User: The target is a bacterial DUF5615 domain-containing protein: MRFIIDAQLPPALARFLASLGEEAIHVLDAGLLEADDGEIWSFALDNGWVIITKDDDFQFRASVSKLYPRIVWVRVGNCSKQKLLEIFKKHWDAIKQELEAGAFLVEVI

The starting design is an 80-residue minibinder: NNEDGYEYEQPMVVIEEDPKKIDAAIERGLAIGLRRERNLGVELLSFEATVVETLDEDGDIMYVIILTLTFFKRDDDLNQ

A model of the two together, with the target as the first chain:
Amino acid sequence: MRFIIDAQLPPALARFLASLGEEAIHVLDAGLLEADDGEIWSFALDNGWVIITKDDDFQFRASVSKLYPRIVWVRVGNCSKQKLLEIFKKHWDAIKQELEAGAFLVEVI
Amino acid sequence: NNEDGYEYEQPMVVIEEDPKKIDAAIERGLAIGLRRERNLGVELLSFEATVVETLDEDGDIMYVIILTLTFFKRDDDLNQ
């Protein structure tokens, strides 16, 4: 699985996932920092990438779209970069397992 | 008739640490299923919620809430 991380999440999250052996890129490094949600959606869908985002727009799009990328929706509220990375460290195995089992949406609360 | 379509499952998952928020997560999954039914011309046949209590990487309790939506989609290609 390949992951694209939205602008509202820190680039350090992509580096953390890469340190776990995952293929992950932040929109900054993908040249998509100025892209709107539709452009990120089309990139992920066309290339088979999973979107990791804090924005509820992607889950809403998935709920009304015939074709959709898989989405990890981060709902943990405002927290430090360090706290966010701790949450992903604690839950990543579960997130990955459920995506591989066919979940189109994984919410992390 | 039912031969003109197919059933499919579309699971979503909520990873939650607070058991008091489980019911809200289940309600949100149902709302998503109903929204797809209204907007995509599919029928929501069933909605199942499975709550798995397990341990995270630190040994703390977490809940994996598996919400399985089953839809029926009419086959638009039957005119061929």

Where do they meet?

Model: The binder's first strand pairs with the target's Phe104–Ile109 stretch, its helix lies against target Phe60–Ser65, and a loop sits by target Lys90. Every structure and binding effect described here is computed rather than measured.

User: Does N39A weaken or strengthen the association?

Model: It is predicted to do neither. On the binder's helix, alanine touches target Val64 as asparagine does, so the amide seems dispensable.

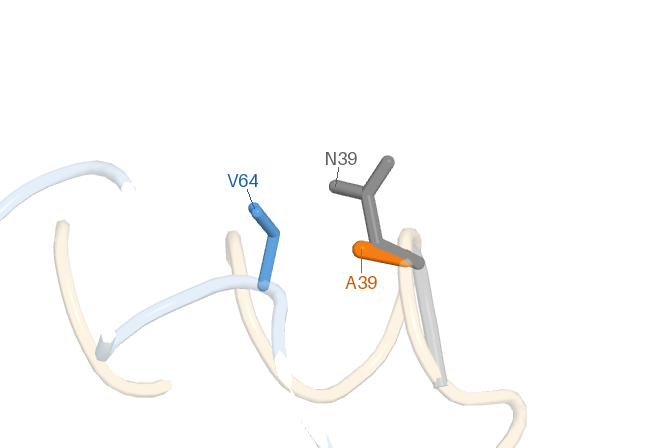
N39A beside target Val64, with the old side chain gray, the new one orange and target residues blue. Here and below, any dashes link polar atoms that lie close in one sampled model; some don't hold up in repeat predictions, and the text doesn't count them.

User: Does R36P undermine what the starting design does well?

Model: Yes, it undermines predicted binding. Binder Arg36 hydrogen-bonds to the backbone of target Ala62 and Ser65 and rests on Ser63. Proline makes no lasting contact and may also distort the helix.

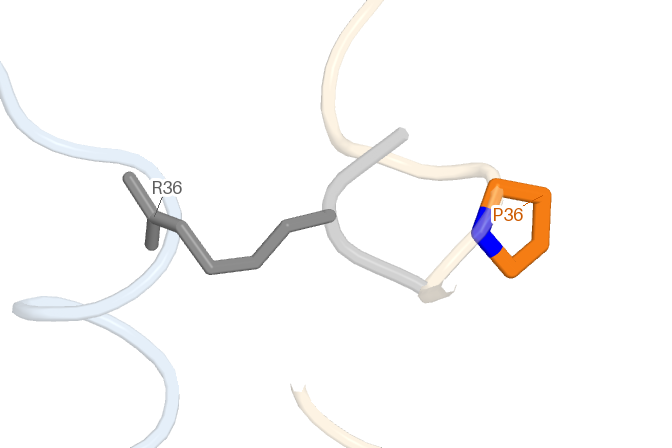
R36P, with the old binder overlaid on the new pose and no target residue near enough to draw.

User: Is R35K/R36A an upgrade or a downgrade?

Model: A predicted downgrade. On the binder's helix, Lys35 keeps target Phe60 but loses Val64 and the hydrogen bond to Ser63, while Ala36 gives up arginine's bonds to the target backbone. Either loss could be responsible.

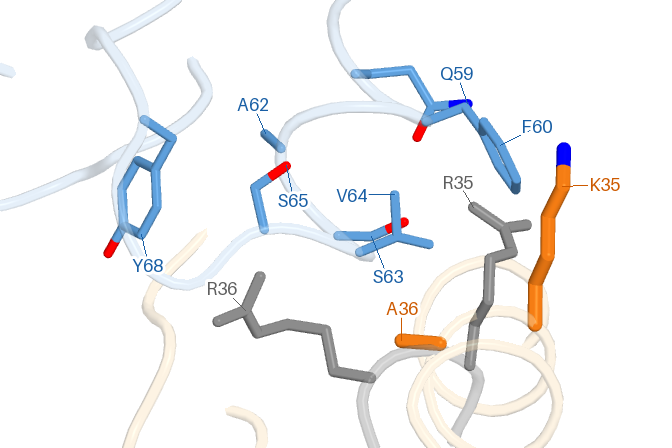
R35K/R36A with target Phe60, Ala62, Ser63, Val64 and Ser65.

User: Is P11H/V13A a help, a hindrance or neither?

Model: A help, by prediction, and it becomes the best design so far. Both first-strand positions keep their backbone pairing, while binder His11 loses proline's contact with target Gly102. The contacts don't explain the gain, and neither mutation can be credited alone.

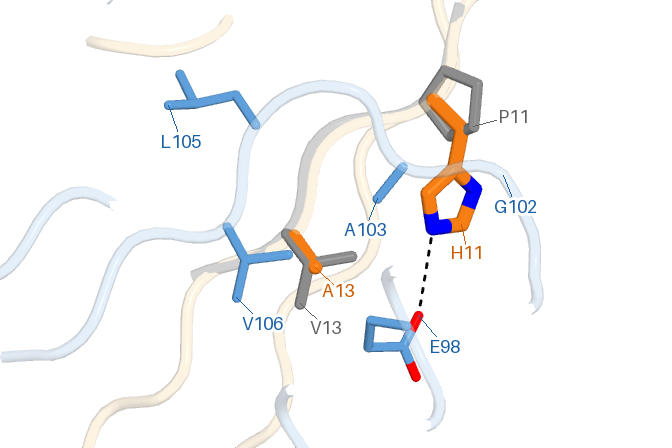
P11H/V13A with target Glu98, Gly102, Ala103 and Leu105.

User: Should R28K count as a gain-of-binding variant?

Model: No, it is predicted to lose binding. On the binder's helix, lysine keeps the salt bridge to target Glu107 but leans on Trp73 instead of Arg75. Arginine's broad, flat tip may fit better here.

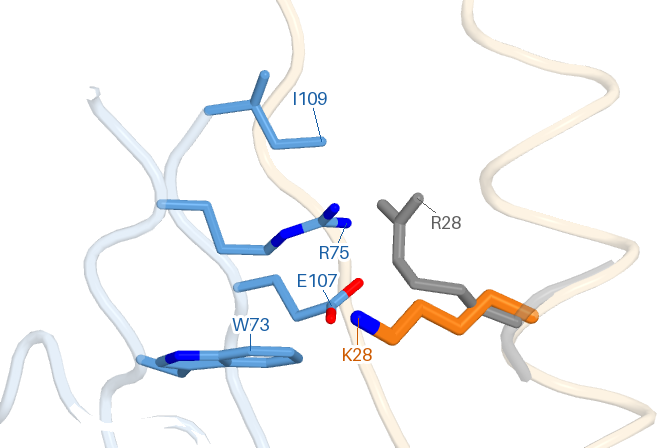
R28K with target Trp73, Arg75 and Glu107.

User: Does L40F weaken or strengthen the association?

Model: It weakens the modelled association. Binder Leu40 touches target Val64 and Ser65, whereas phenylalanine reaches only Val64, and binder Arg35 loses its hydrogen bond to target Ser63. The ring may unseat this end of the helix.

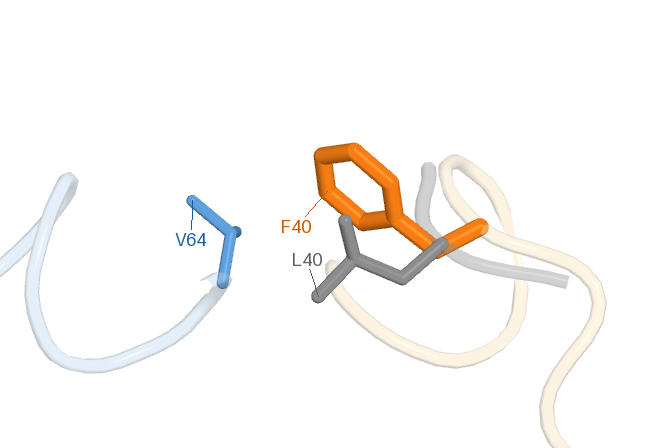
L40F by target Val64, with the old binder overlaid on the new pose.

User: Does E57D undermine the best design so far?

Model: No, predicted binding keeps pace. The shorter loop residue stops touching target Lys90 and stays near the like-charged Asp93, apparently at little cost.

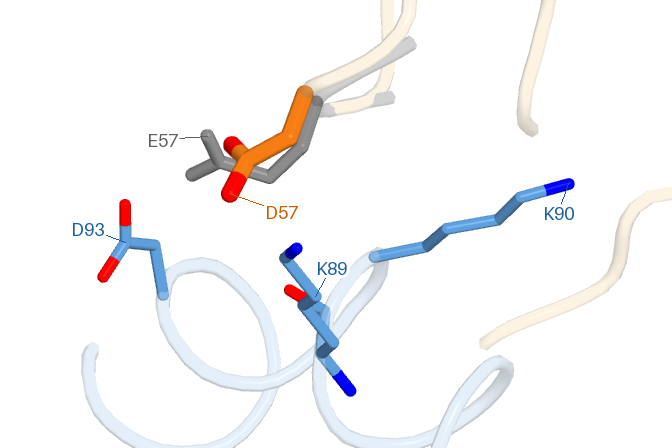
E57D with target Lys89, Lys90 and Asp93.

User: Is I66V an upgrade or a downgrade?

Model: Neither; a predicted sideways move. Ile66, on the binder's third strand, rests against target Glu98, which valine only grazes. That packing seems to matter little.

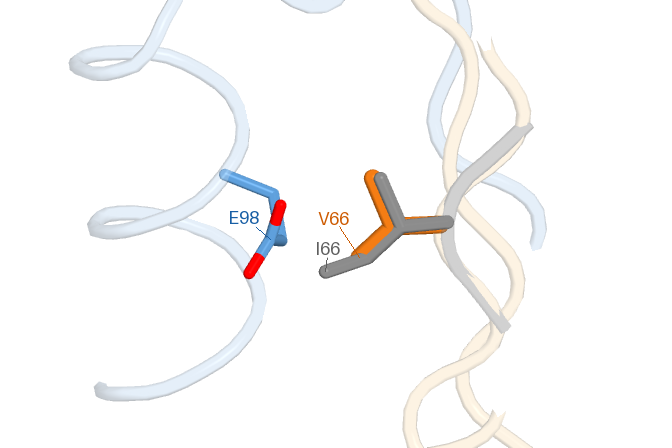
I66V beside target Glu98.

User: What is your verdict on A13I/V14Y?

Model: A large predicted hindrance, with a changed pose. Binder Ile13 leaves target Glu98 for Ile15's usual place against target His91, Ala94, Ile95 and Val106, suggesting the strand slips by two residues. Binder Tyr14 keeps target Ile109 but loses Glu107. Either mutation could drive the shift.

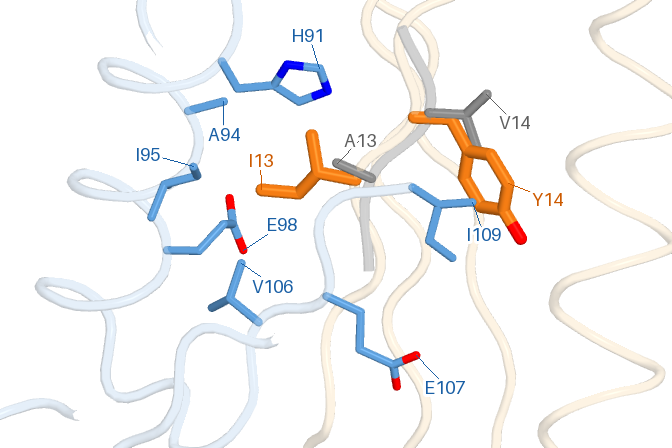
A13I/V14Y with target His91, Ile95, Val106 and Ile109, the old binder overlaid on the new pose.

User: Should Q10M count as a gain-of-binding variant?

Model: Yes, it gains predicted binding and is carried forward. On the binder's first strand, glutamine hydrogen-bonds to target Tyr68 and touches Phe104. Methionine lies against both rings, which probably suit a flexible, nonpolar partner.

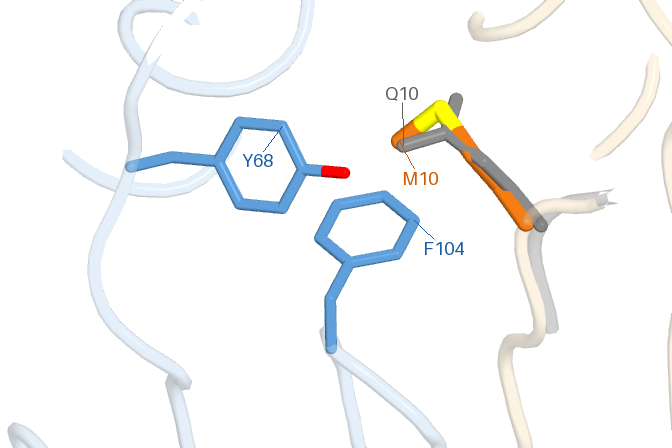
Q10M with target Tyr68 and Phe104.

User: Does A13V/I66R weaken or strengthen the association?

Model: Neither, as modelled. Binder Val13 keeps alanine's contacts. Binder Arg66 swaps packing for a salt bridge with target Glu98, but the binder's Val64 loses touch with that glutamate, so the effects may cancel.

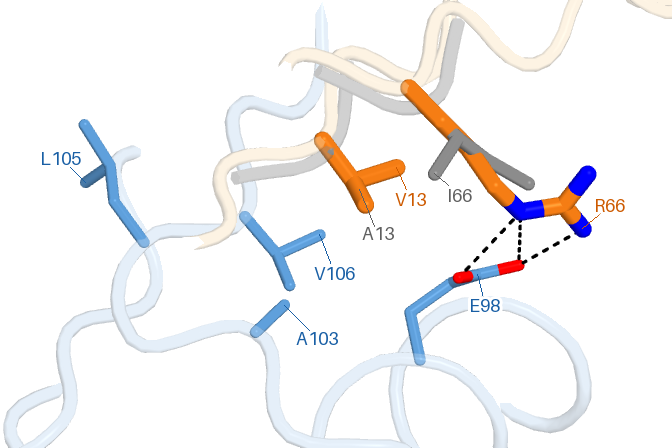
A13V/I66R with target Glu98, Ala103, Leu105 and Val106.

User: Does R36H/L40Y undermine the best design so far?

Model: Yes, predicted binding falls sharply. Binder His36 bonds to the backbone of target Ser63 but not Ala62 or Ser65, and binder Tyr40 trades target Val64 for Lys66. Histidine's shorter reach and tyrosine's bulk could both contribute.

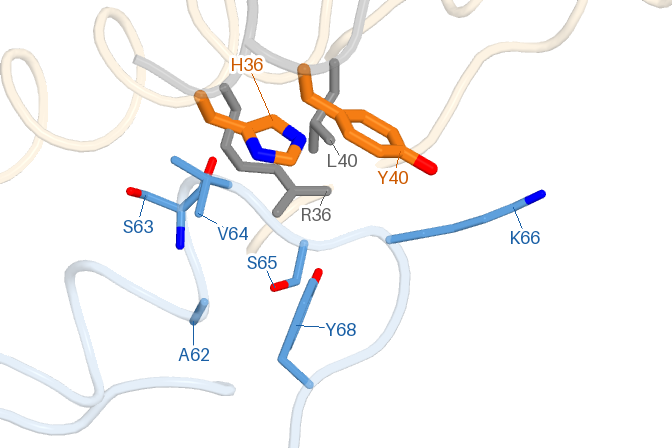
R36H/L40Y with target Ala62 through Lys66.

User: Is E57I an upgrade or a downgrade?

Model: Neither, by prediction. Isoleucine meets target Lys90 as glutamate does, suggesting this binder loop position needs no negative charge.

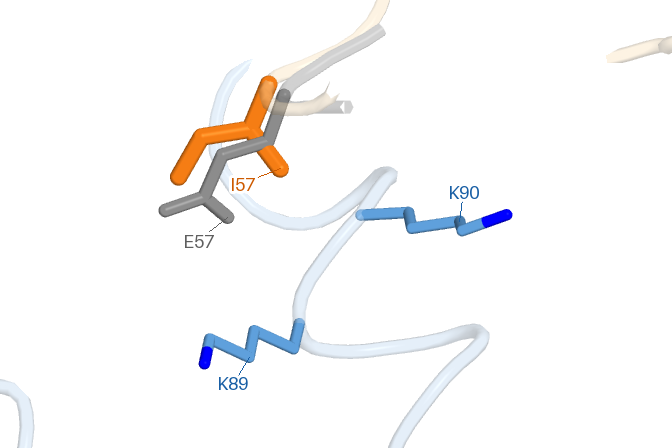
E57I with target Lys89 and Lys90.

User: Is R28W a help, a hindrance or neither?

Model: A predicted hindrance. Tryptophan settles against target Trp73 and Leu105 and removes the like-charge pairing with Arg75, but forfeits the salt bridge to Glu107. The new packing apparently cannot replace arginine's charge and shape.

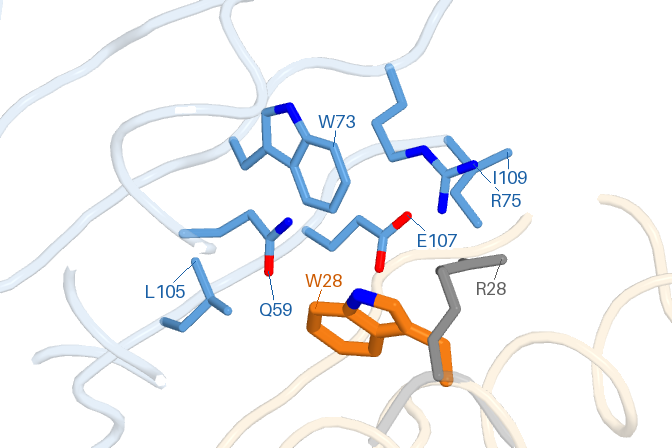
R28W with target Trp73, Arg75, Leu105 and Glu107.

User: Should I32F count as a gain-of-binding variant?

Model: Yes, it gains computed binding and joins the best design so far. Ile32, on the binder's helix, only skims the target. Phenylalanine presses against target Gln59, Ala62, Ser63 and Phe104, probably filling the space between the target's helix and the paired strands.

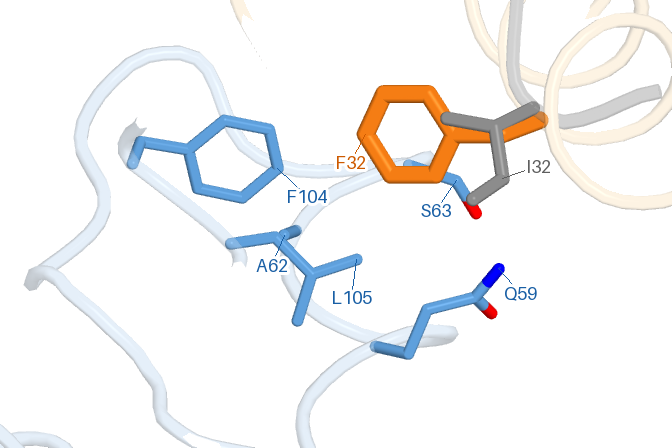
I32F with target Gln59, Ala62, Ser63 and Phe104.

User: Does E57A weaken or strengthen the association?

Model: It is expected to do neither. Alanine loses contact with target Asp93 but keeps the packing and backbone hydrogen bond with Lys90, neither of which seems to need a long side chain.

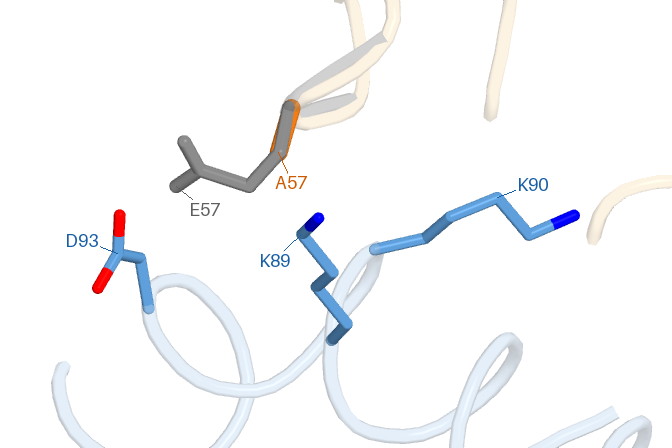
E57A with target Lys89, Lys90 and Asp93.

User: Does M12Y/I15K undermine the best design so far?

Model: Yes, severely in the prediction, which gives no reliable pose from which to read new contacts. Beforehand, binder Met12 lies on target Phe104 and Leu105, and binder Ile15 nestles among target His91, Ala94, Ile95 and Val106. A charge in that largely nonpolar pocket is plausibly costly, though M12Y may contribute.

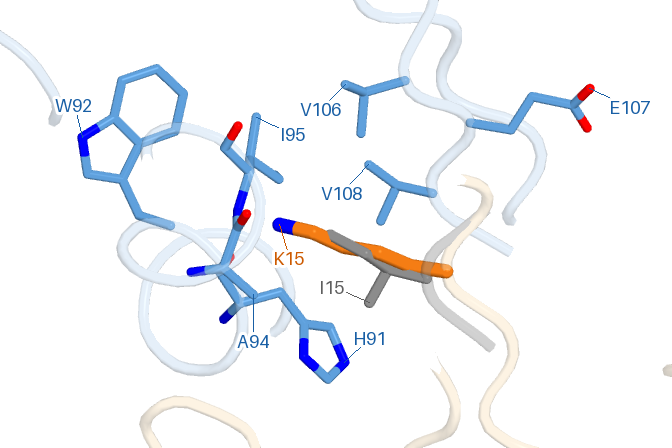
I15K overlaid on the earlier design's pose, with target His91, Ala94, Ile95 and Val106.

User: Is E16Y/F32I an upgrade or a downgrade?

Model: Neither; a computed sideways move. Binder Ile32 keeps only target Ser63 of phenylalanine's partners. First-strand Tyr16 touches target Ile109 as glutamate does, while binder Glu17 gains a backbone hydrogen bond to that residue. E16Y may offset the lost ring, but no variant isolates it.

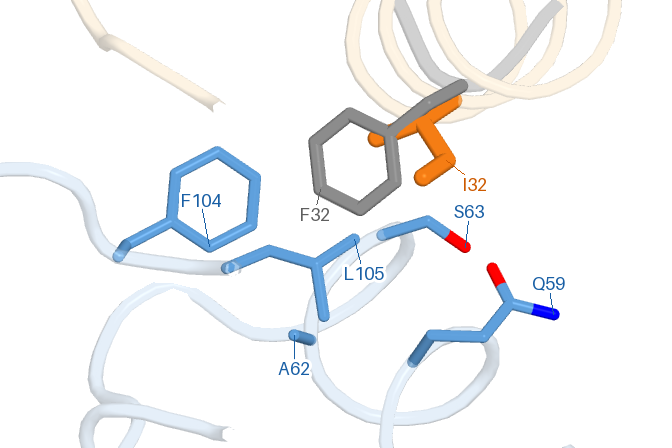
F32I with target Gln59, Ala62, Ser63 and Phe104.

User: What is your verdict on A13H?

Model: Neither help nor hindrance to predicted binding. Histidine preserves the strand pairing, adds a hydrogen bond to target Glu98 and touches Ala103. Packing lost elsewhere, on target Lys90 and His91, may balance that.

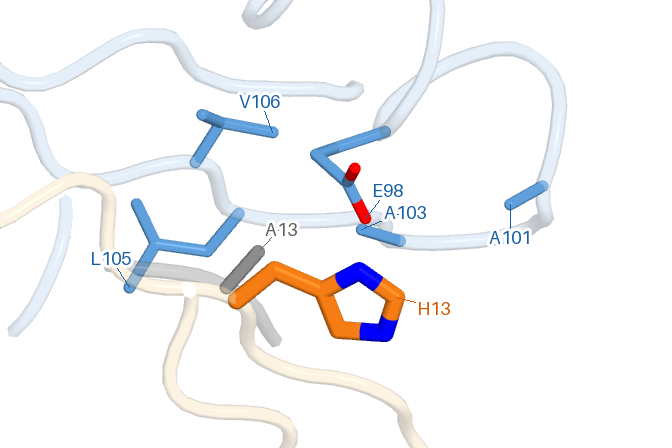
A13H with target Glu98, Ala103 and Leu105.

User: Which design comes out best overall?

Model: The Q10M/P11H/V13A/I32F variant, which has a confidently modelled interface and is predicted to bind far better than the start: NNEDGYEYEMHMAVIEEDPKKIDAAIERGLAFGLRRERNLGVELLSFEATVVETLDEDGDIMYVIILTLTFFKRDDDLNQ

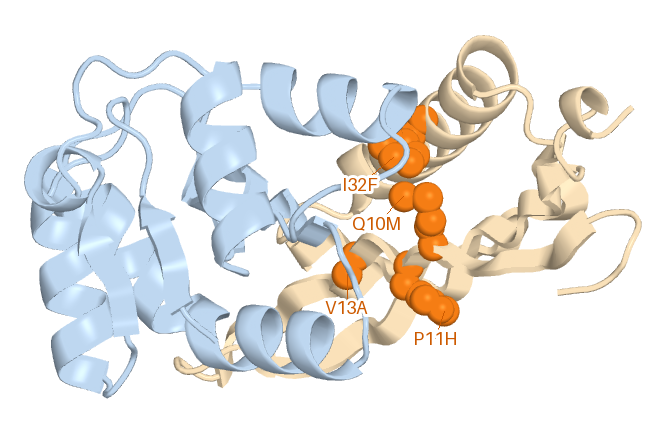
The final complex, with the target pale blue, the binder pale orange and side chains that differ from the start as orange spheres.

User: What does this target want from a binder?

Model: The predictions favor a strand paired with the backbone of target Phe104–Ile109, placing nonpolar binder Met10 against target Tyr68 and Phe104, and keeping binder Met12 and Ile15 on their hydrophobic patches. Binder His11 and Ala13 are favored as a pair, though position 13 also accepts histidine.

On the binder's helix, they favor Arg28 for target Glu107, an aromatic ring at 32 beside target Phe104, Arg35 and Arg36 for hydrogen bonds around target Ser63, and leucine at 40. Binder positions 39, 57 and 66 tolerate the substitutions tried.

They disfavor replacing binder Arg28 or Arg36 and putting a ring at 40. The largest predicted losses come from paired mutations: added bulk at 13 and 14, tyrosine at 12 with a charge at 15, and histidine at 36 with tyrosine at 40.